Designing a nanobody against a YgjP-like protein

The target is a YgjP-like metallopeptidase domain-containing protein.

Target sequence: MKKSATPDWEPLEETVPFDLFKAEVQAWAQRLEVTPHEIHLRPMKRKWASCSSRGRLTFDTELLRQPAEFRREVIVHELLHLKVPNHGPLFKALLRAYLASDS

Starting nanobody, numbered sequentially rather than by an antibody scheme: QVQLVESGGGLVQAGGSLRLSCAASRSMLFLNRIGWYRQAPGKQRELVADITKKGTTNYADSVKGRFTIARDNAKNTAYLQMNSLKPEDTAVYYCNAEDYLEGGEELWGQGTQVTVSS

Backbone model:
């Protein structure tokens, strides 16, 4: 009796591999001149991401299925907390500047 | 800045139904949570229902089983289906959301009146 392969299946939505996501976070960390202590990916119910005071970044696994532009903004936003902890005018100005310079 | 615009309010007889809509001026992906509060005359504003980015819903006990909240990220709109309406549901209904990018800042709509006559 011949062993059969499963049928081909094309996904309906793009999902970024974890290794590519982590590389993207590290590339942005280098651009922002920050060093996250830890980078984690886990399911999160309320937030897309969080940054602890000790520099632990946690990202929702569902972020890997979102549009690349949204994912980039979440990454830069969380990394920027390692440099500027509050959402004041400085934070917002830096966020806008870093996102605008990405080509 | 994200703006929230409610619609669908009005006058309805007890036992009737209404569907409220809350349209967001920017992608709802940036909202950790969106939902409704209501305020009747002389009372404090109270949570009615909300829904998280993952679709987890939360309802006030007084509306559970009668109201259903949903979000449509493609249309940047959240919906509150209100069935089996009672005079006690009469209030101004406010759309409310928590904006991820603004450090969890709450956003409020202008409100829409719902009046349930007996």
């Amino acid at each position: 009796m011949k062993k059969s392969a499963t049928p081909d299946w094309e996904p309906l939505e793009e999902t970024v591999p974890f290794d590519l996501f982590k590389a993207e976070v590290q590339a942005w960390a280098q651009r922002l001149e920050v060093t996250p202590h830890e980078i984690h990916l886990r399911p999160m119910k309320r937030k897309w991401a969080s940054c602890s005071s000790r520099g632990r970044l946690t990202f929702d696994t569902e972020l890997l299925r979102q549009p690349a532009e949204f994912r980039r903004e979440v990454i830069v936003h969380e990394l920027l907390h390692l440099k500027v902890p509050n959402h004041g005018p400085l934070f917002k100005a830096l966020l806008r500047a870093y996102l605008a310079s990405d080509s | 800045q994200v703006q929230l615009v409610e619609s669908g309010g009005g006058l309805v007889q007890a036992g009737g139904s209404l569907r409220l809509s809350c349209a967001a001026s920017r992608s709802m992906l940036f909202l950790n949570r969106i939902g409704w509060y209501r305020q009747a005359p002389g009372k404090q504003r109270e949570l009615v229902a909300d829904i998280t980015k993952k679709g987890t819903t939360n309802y006030a006990d007084s509306v559970k089983g009668r109201f259903t909240i949903a979000r449509d990220n493609a249309k940047n709109t959240a919906y509150l289906q209100m069935n089996s309406l009672k005079p006690e549901d009469t209030a101004v209904y406010y759309c409310n959301a928590e904006d991820y990018l603004e450090g969890g800042e709450e956003l409020w709509g202008q409100g829409t009146q719902v009046t349930v006559s007996s």

All structures and effects on binding here are computed predictions, plausible but not measured.

What do Arg33→Ser in the binder's CDR1 loop and Thr52→Val in its CDR2 loop do?

Result: Predicted binding is about the same, and the starting design remains the incumbent, the best so far. Neither version has a reliable placement on the target, so the changed side chains cannot be tied to any contact.

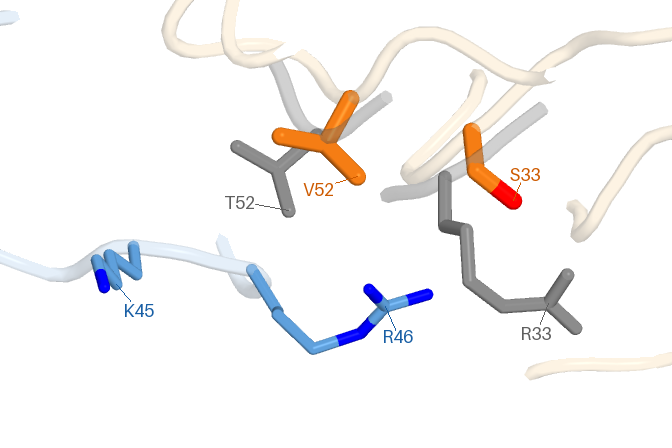
Arg33→Ser and Thr52→Val near target Lys45 and Arg46, with old side chains gray, new ones orange and target residues blue. Dashes in these pictures mark polar contacts in a single prediction; the description keeps to bonds found in a majority of the models.

What about Leu29→Phe in CDR1 with Leu101→Tyr in CDR3?

Result: Computed binding goes down, and both substitutions are dropped. Each trades leucine for a bulkier aromatic ring, but the complex is too uncertain to show which is responsible.

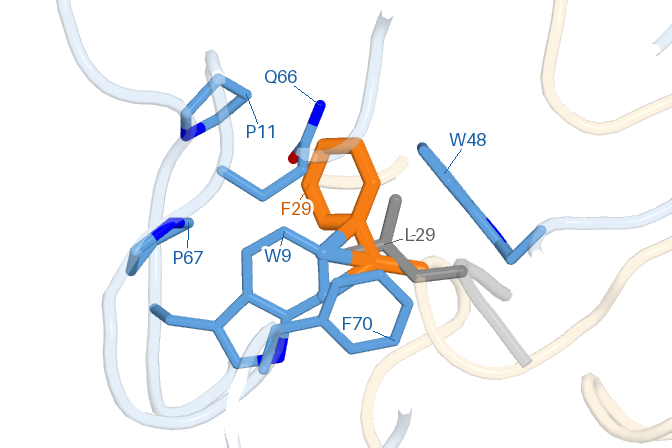
Leu29→Phe near target Trp48, Pro67 and Phe70.

How does Phe30→Trp in CDR1 fare?

Result: Predicted binding hardly changes, so Phe30 stays. The variant does take up a defined position, its larger ring against target Phe70 and Glu73, but this brings no clear advantage.

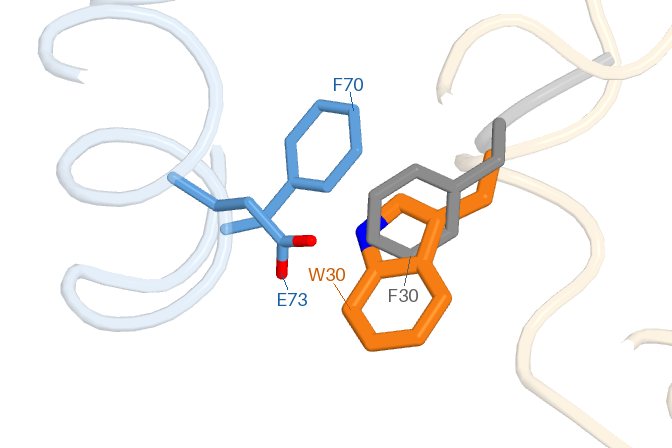
Phe30→Trp with target Phe70 and Glu73.

What follows from Arg33→Leu in CDR1?

Result: The variant is predicted to bind more weakly, and Arg33 is retained. A charged side chain becomes hydrophobic, but with neither version reliably placed, no contact explains the decline.

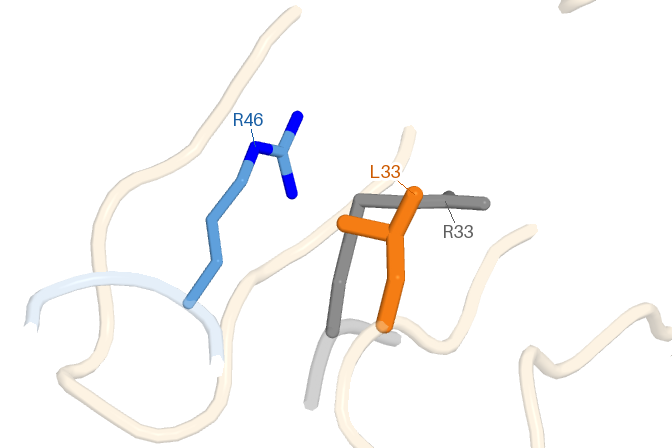
Arg33→Leu beside target Arg46.

What happens with Lys53→Arg in CDR2?

Result: Computed binding goes up, making this the new incumbent. Where the placement was uncertain, binder Arg53 now hydrogen-bonds to the backbone of target Met44, Arg46 and Lys47, lies against Trp48 and forms a salt bridge with Asp60. Arginine keeps lysine's charge but spreads more hydrogen-bond donors across a flat tip, which probably suits the backbone oxygens of this target loop.

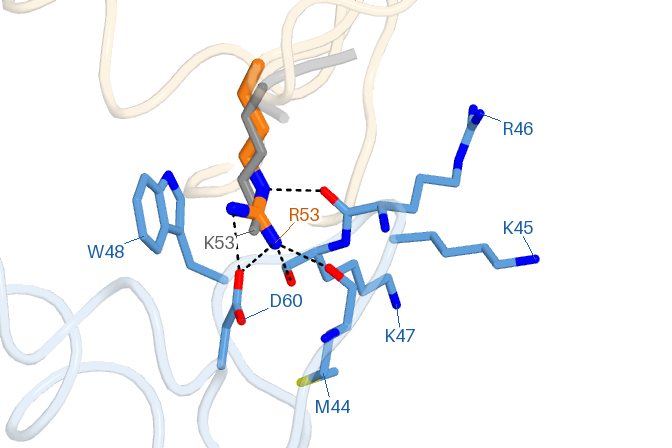
Lys53→Arg with target Met44 through Trp48 and Asp60.

What is the effect of Asn32→Leu in CDR1?

Result: The design is predicted to bind more tightly, and Leu32 is carried forward. Asparagine touched target Arg46, while leucine reaches Lys47 as well, although binder Tyr100 loses contact with target Ala49. Arginine and lysine have long hydrocarbon stems beneath their charges, plausibly a good surface for leucine.

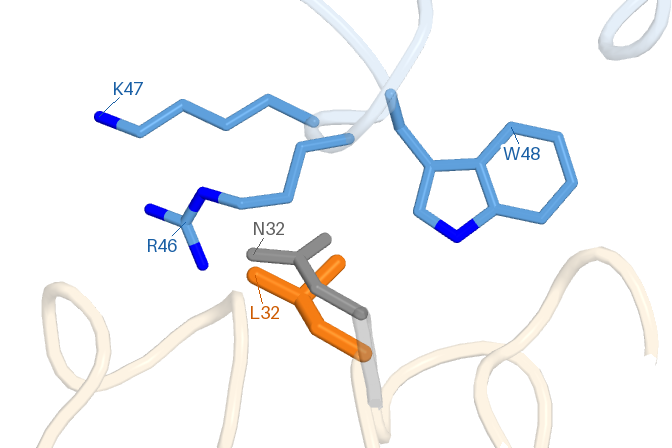
Asn32→Leu with target Arg46, Lys47 and Trp48.

How do Arg26→His in CDR1 and Tyr100→Thr in CDR3 fare together?

Result: Computed binding goes down sharply, and the incumbent stands. At binder position 26, a salt bridge to target Glu73 gives way to a hydrogen bond. Binder Tyr100 rested against target Trp48, Val74 and His77 and hydrogen-bonded to Glu78, whereas the small threonine only grazes His77. Losing the charge, the ring or both could explain the drop.

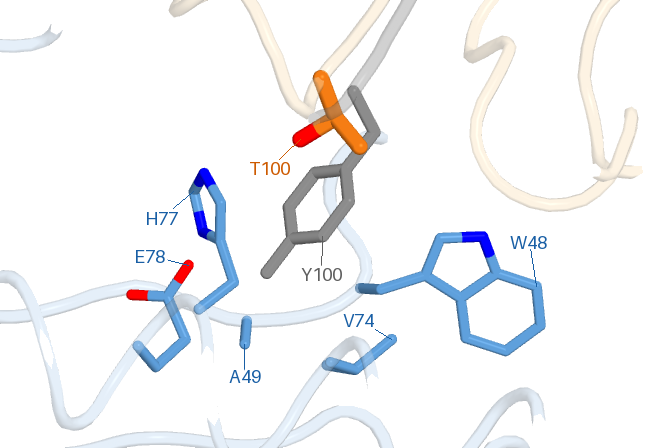
Tyr100→Thr with target Trp48, Val74, His77 and Glu78.

What if Phe30→Trp is paired with Tyr100→Phe?

Result: Tighter binding is predicted, and both enter the incumbent. Binder Trp30 keeps the contacts with target Phe70 and Glu73, extends along the helix to Val74 and His77, and adds a hydrogen bond to Glu73. Binder Phe100, lacking the hydroxyl, gives up the bond to target Glu78 and leaves Val74, but adds Lys47 and Ala49 to Trp48 and His77. The rings may share this surface better. Phe30→Trp alone was neutral in an earlier background, so neither substitution can take sole credit.

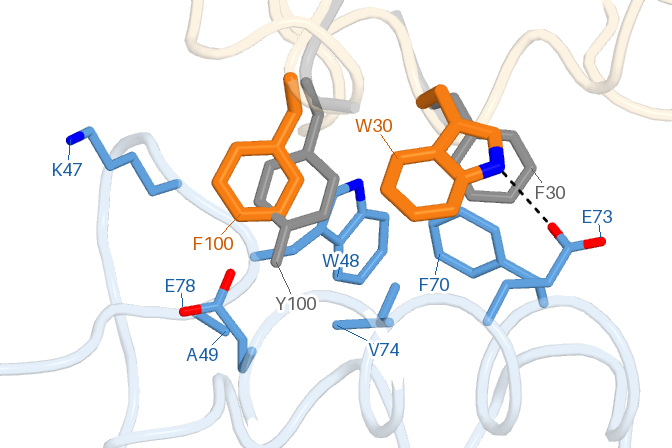
Phe30→Trp and Tyr100→Phe with target Lys47, Trp48, Ala49, Phe70, Glu73 and Val74.

What does Leu101→Ser in CDR3 do?

Result: Computed binding holds level, so Leu101 stays in this round. Serine loses leucine's contact with target Leu95, and binder Trp30 loses its hydrogen bond to target Glu73 and its contact with His77. Position 101 still hydrogen-bonds to target His77 through its own backbone, which may be why a smaller side chain is tolerated.

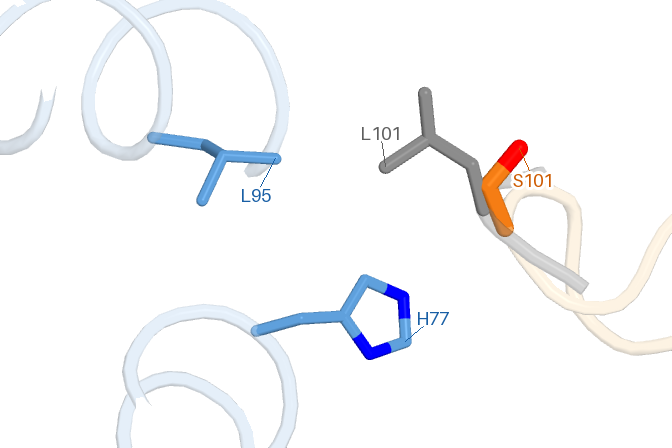
Leu101→Ser with target His77 and Leu95.

And Gly55→Leu in CDR2 together with Leu101→Ser?

Result: Predicted binding is much the same, and neither is adopted. Binder position 55 has no lasting contact with the target as either residue. Ser101 only brushes target His77 and His87, and binder Trp30 parts from His77, apparently at little net cost.

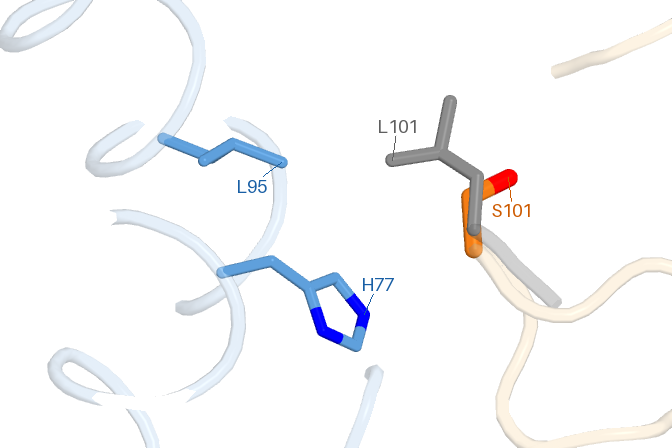
Leu101→Ser beside target His77 and Leu95.

What comes of Lys54→Asp in CDR2?

Result: The variant is predicted to bind far more weakly and is discarded. Binder Lys54 hydrogen-bonded to the backbone of target Met44, lay along Lys45 and formed a salt bridge with Asp60. Aspartate keeps only a faint touch on Lys45, and binder Leu32 loses target Arg46. A short, negative side chain cannot donate that hydrogen bond and is probably repelled by Asp60.

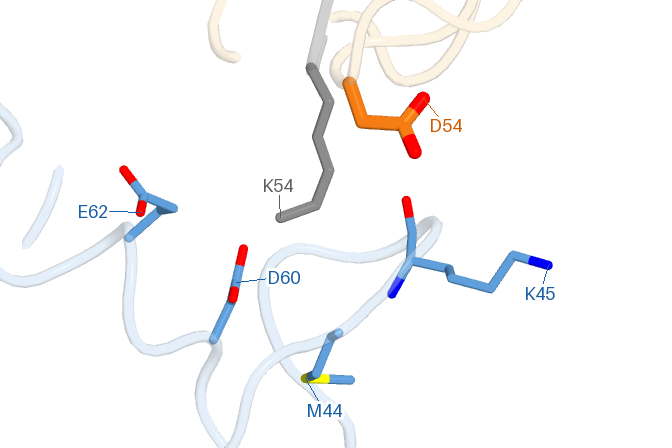
Lys54→Asp with target Met44, Lys45, Asp60 and Glu62.

How does the design respond to Thr56→Ile in CDR2?

Result: Computed binding is essentially unchanged, and Thr56 remains. Neither side chain engages the target consistently, so the added hydrophobic surface seems to have no partner.

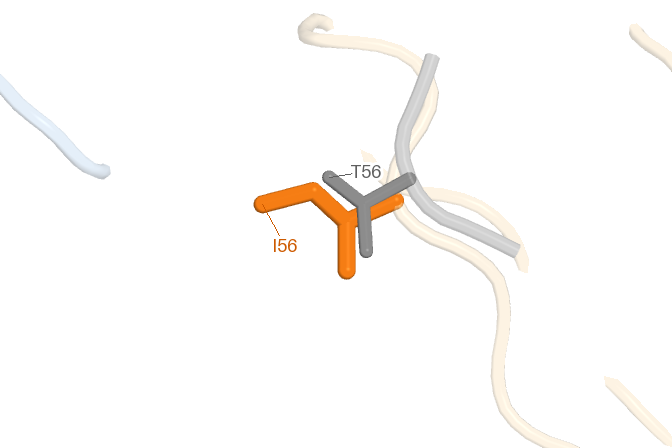
Thr56→Ile, with no target residue near enough to draw.

What about Ile34→Val in CDR1 with Leu101→Ser?

Result: The pair is predicted to bind about as well as the incumbent and is not taken up. Binder position 34 makes no persistent target contact before or after shortening. Ser101 keeps its backbone bond to target His77 but loses Leu95, and binder Trp30 again loses His77.

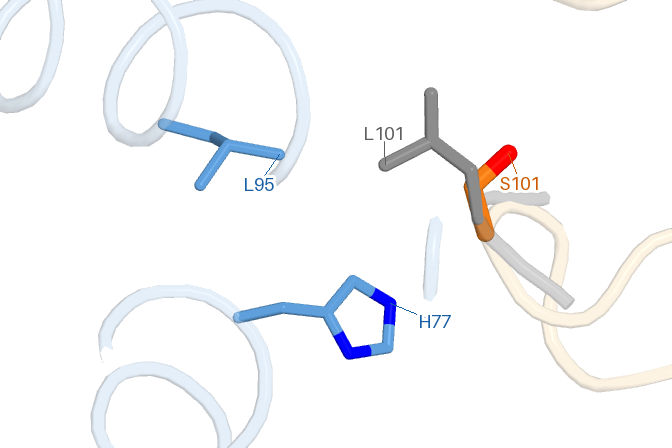
Leu101→Ser near target His77 and Leu95.

What do Ser27→Leu in CDR1 and Lys54→Arg in CDR2 do together?

Result: Computed binding goes down, so both are set aside. Binder Arg54 reproduces lysine's contacts, and Leu27 reaches target Phe70 where serine had no regular partner, but binder Leu29 loses target Pro67. The new leucine may disturb its own loop, though a cost from the bulkier arginine cannot be excluded.

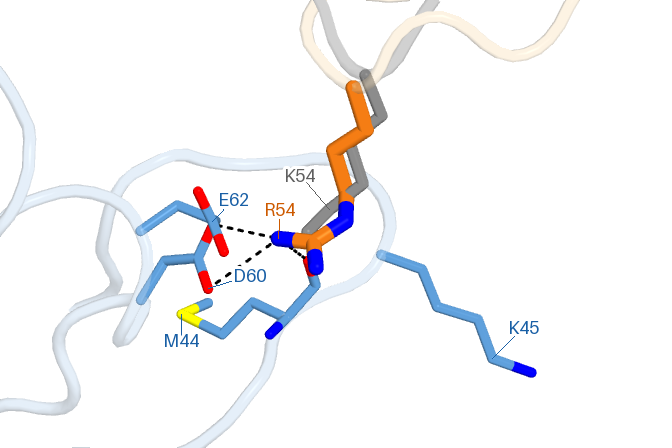
Lys54→Arg with target Met44, Lys45, Asp60 and Glu62.

What does Arg53→Lys do in the present incumbent?

Result: Far weaker binding is predicted, and Arg53 stays. Lysine retains the salt bridge to target Asp60, the contact with Trp48 and the bonds to the backbone of Met44 and Lys47, and it also leans on Lys47. It lacks the bond to the Arg46 backbone, which suggests that arginine's shape and spread of donors matter beyond its charge.

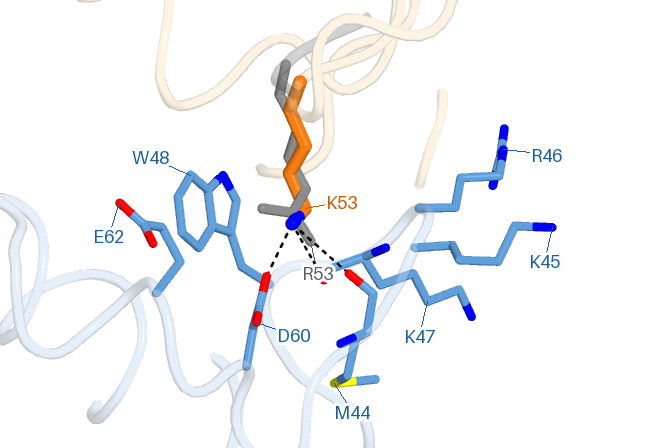
Arg53→Lys with target Met44 through Trp48 and Asp60.

What happens when Leu101→Ser joins Glu105→Lys, both in CDR3?

Result: Computed binding goes up, and both are carried forward. Binder Ser101 keeps its backbone bond to target His77 and loses Leu95, while binder Trp30 loses its Glu73 hydrogen bond and His77 contact. Leu101→Ser alone was neutral on this same incumbent, pointing to Glu105→Lys, by itself or in combination. Position 105 has no stable target contact either way, so the contacts do not explain the gain.

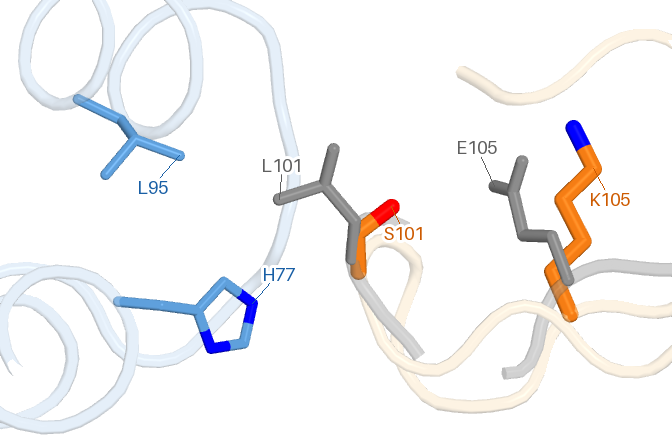
Leu101→Ser and Glu105→Lys, with target His77 and Leu95.

How do Phe100→Tyr and Glu102→Leu in CDR3 fare?

Result: This pair is predicted to bind much more weakly and is rejected. Binder Tyr100 keeps the ring contacts with target Lys47, Trp48 and His77 and hydrogen-bonds to Glu78 and the Ala49 backbone. Leu102 gives up glutamate's salt bridge with target Lys92 and merely skims His87 and Lys92. The lost charge pair is a plausible cause, but the restored hydroxyl may also carry a cost.

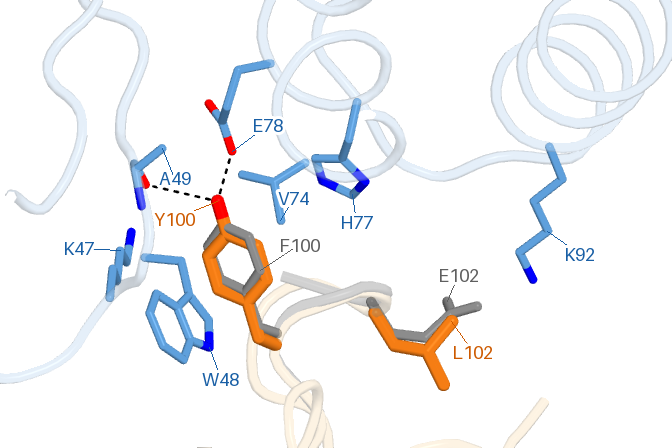
Phe100→Tyr and Glu102→Leu with target Trp48, Ala49, His77, Glu78 and Lys92.

What follows from Arg26→Trp in CDR1 with Arg53→Phe in CDR2?

Result: Computed binding falls steeply, and both arginines are kept. Binder Trp26 loses the salt bridge to target Glu73 and finds no replacement. Phe53 sits against target Lys45 through Trp48 without arginine's hydrogen bonds or its bridge to Asp60. Binder Trp30 regains target His77, and binder Lys54 shifts from target Lys45 to Glu62. Aromatic bulk seems a poor exchange for the polar links, though the two effects cannot be separated.

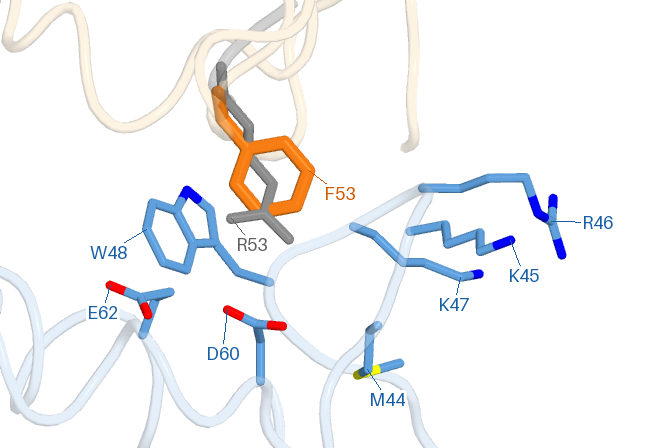
Arg53→Phe with target Met44 through Trp48, Asp60 and Glu62.

What is the effect of Arg53→Met?

Result: The design is predicted to bind far more weakly, leaving the incumbent in place. Methionine touches target Lys47 and Trp48 but makes neither the backbone bonds nor the Asp60 salt bridge. Binder Lys54 again trades target Lys45 for Glu62, and binder Phe100 loses target Lys47. A long, flexible side chain apparently is not enough without donors and charge.

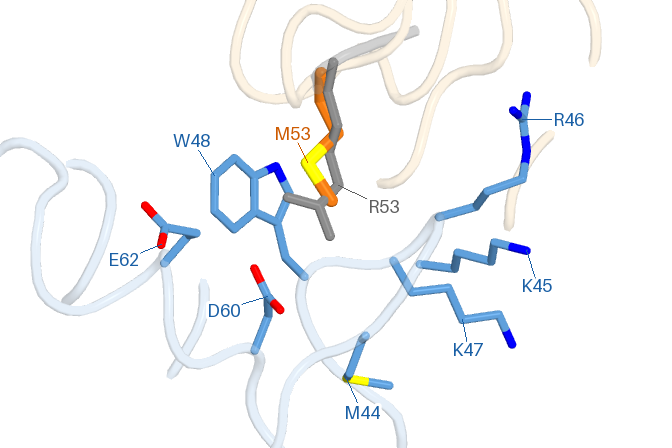
Arg53→Met with target Met44 through Trp48, Asp60 and Glu62.

Which design is best overall?

It carries Phe30→Trp, Asn32→Leu, Lys53→Arg, Tyr100→Phe, Leu101→Ser and Glu105→Lys. It is predicted to bind far more tightly than the starting nanobody, with a confidently modelled interface.

Final sequence: QVQLVESGGGLVQAGGSLRLSCAASRSMLWLLRIGWYRQAPGKQRELVADITRKGTTNYADSVKGRFTIARDNAKNTAYLQMNSLKPEDTAVYYCNAEDFSEGGKELWGQGTQVTVSS

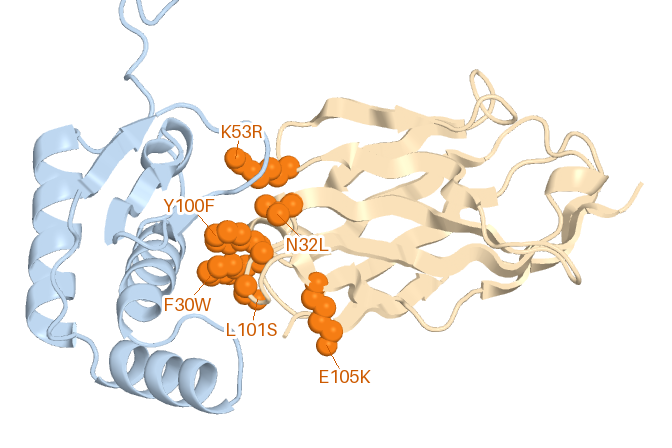
The whole final complex, with the target pale blue, the binder pale orange and side chains that differ from the start as orange spheres.

What does this target want from a binder?

The predictions most clearly favor positive hydrogen-bond donors in CDR2, facing target Asp60 and the backbone of the loop from Met44 to Trp48. Binder position 53 needs arginine, as even lysine is predicted to bind much more weakly. Position 54 favors lysine and should not be made acidic.

They also favor hydrophobic side chains across that loop and the helix running through target Phe70 and His77. Binder Trp30 and Phe100, adopted as a pair, cover this surface, and Leu32 lies against target Arg46 and Lys47. Binder Leu29 meets target Pro67 and Phe70 while its backbone bonds to Trp48.

Salt bridges complete the modelled interface: binder Arg26 with target Glu73, binder Glu102 with target Lys92, and binder Glu98 with target Arg46. The first two look worth keeping, although they were changed only alongside other substitutions, and the third was never varied. Binder position 101 bonds through its backbone and accepts serine. Lys105 is favored alongside it for reasons the contacts do not reveal, while the substitutions tried at 34, 55 and 56 bring no computed gain.

The predictions argue against replacing paired charges with hydrophobic groups and, less certainly, against shrinking the ring at binder position 100 or adding bulk at 27.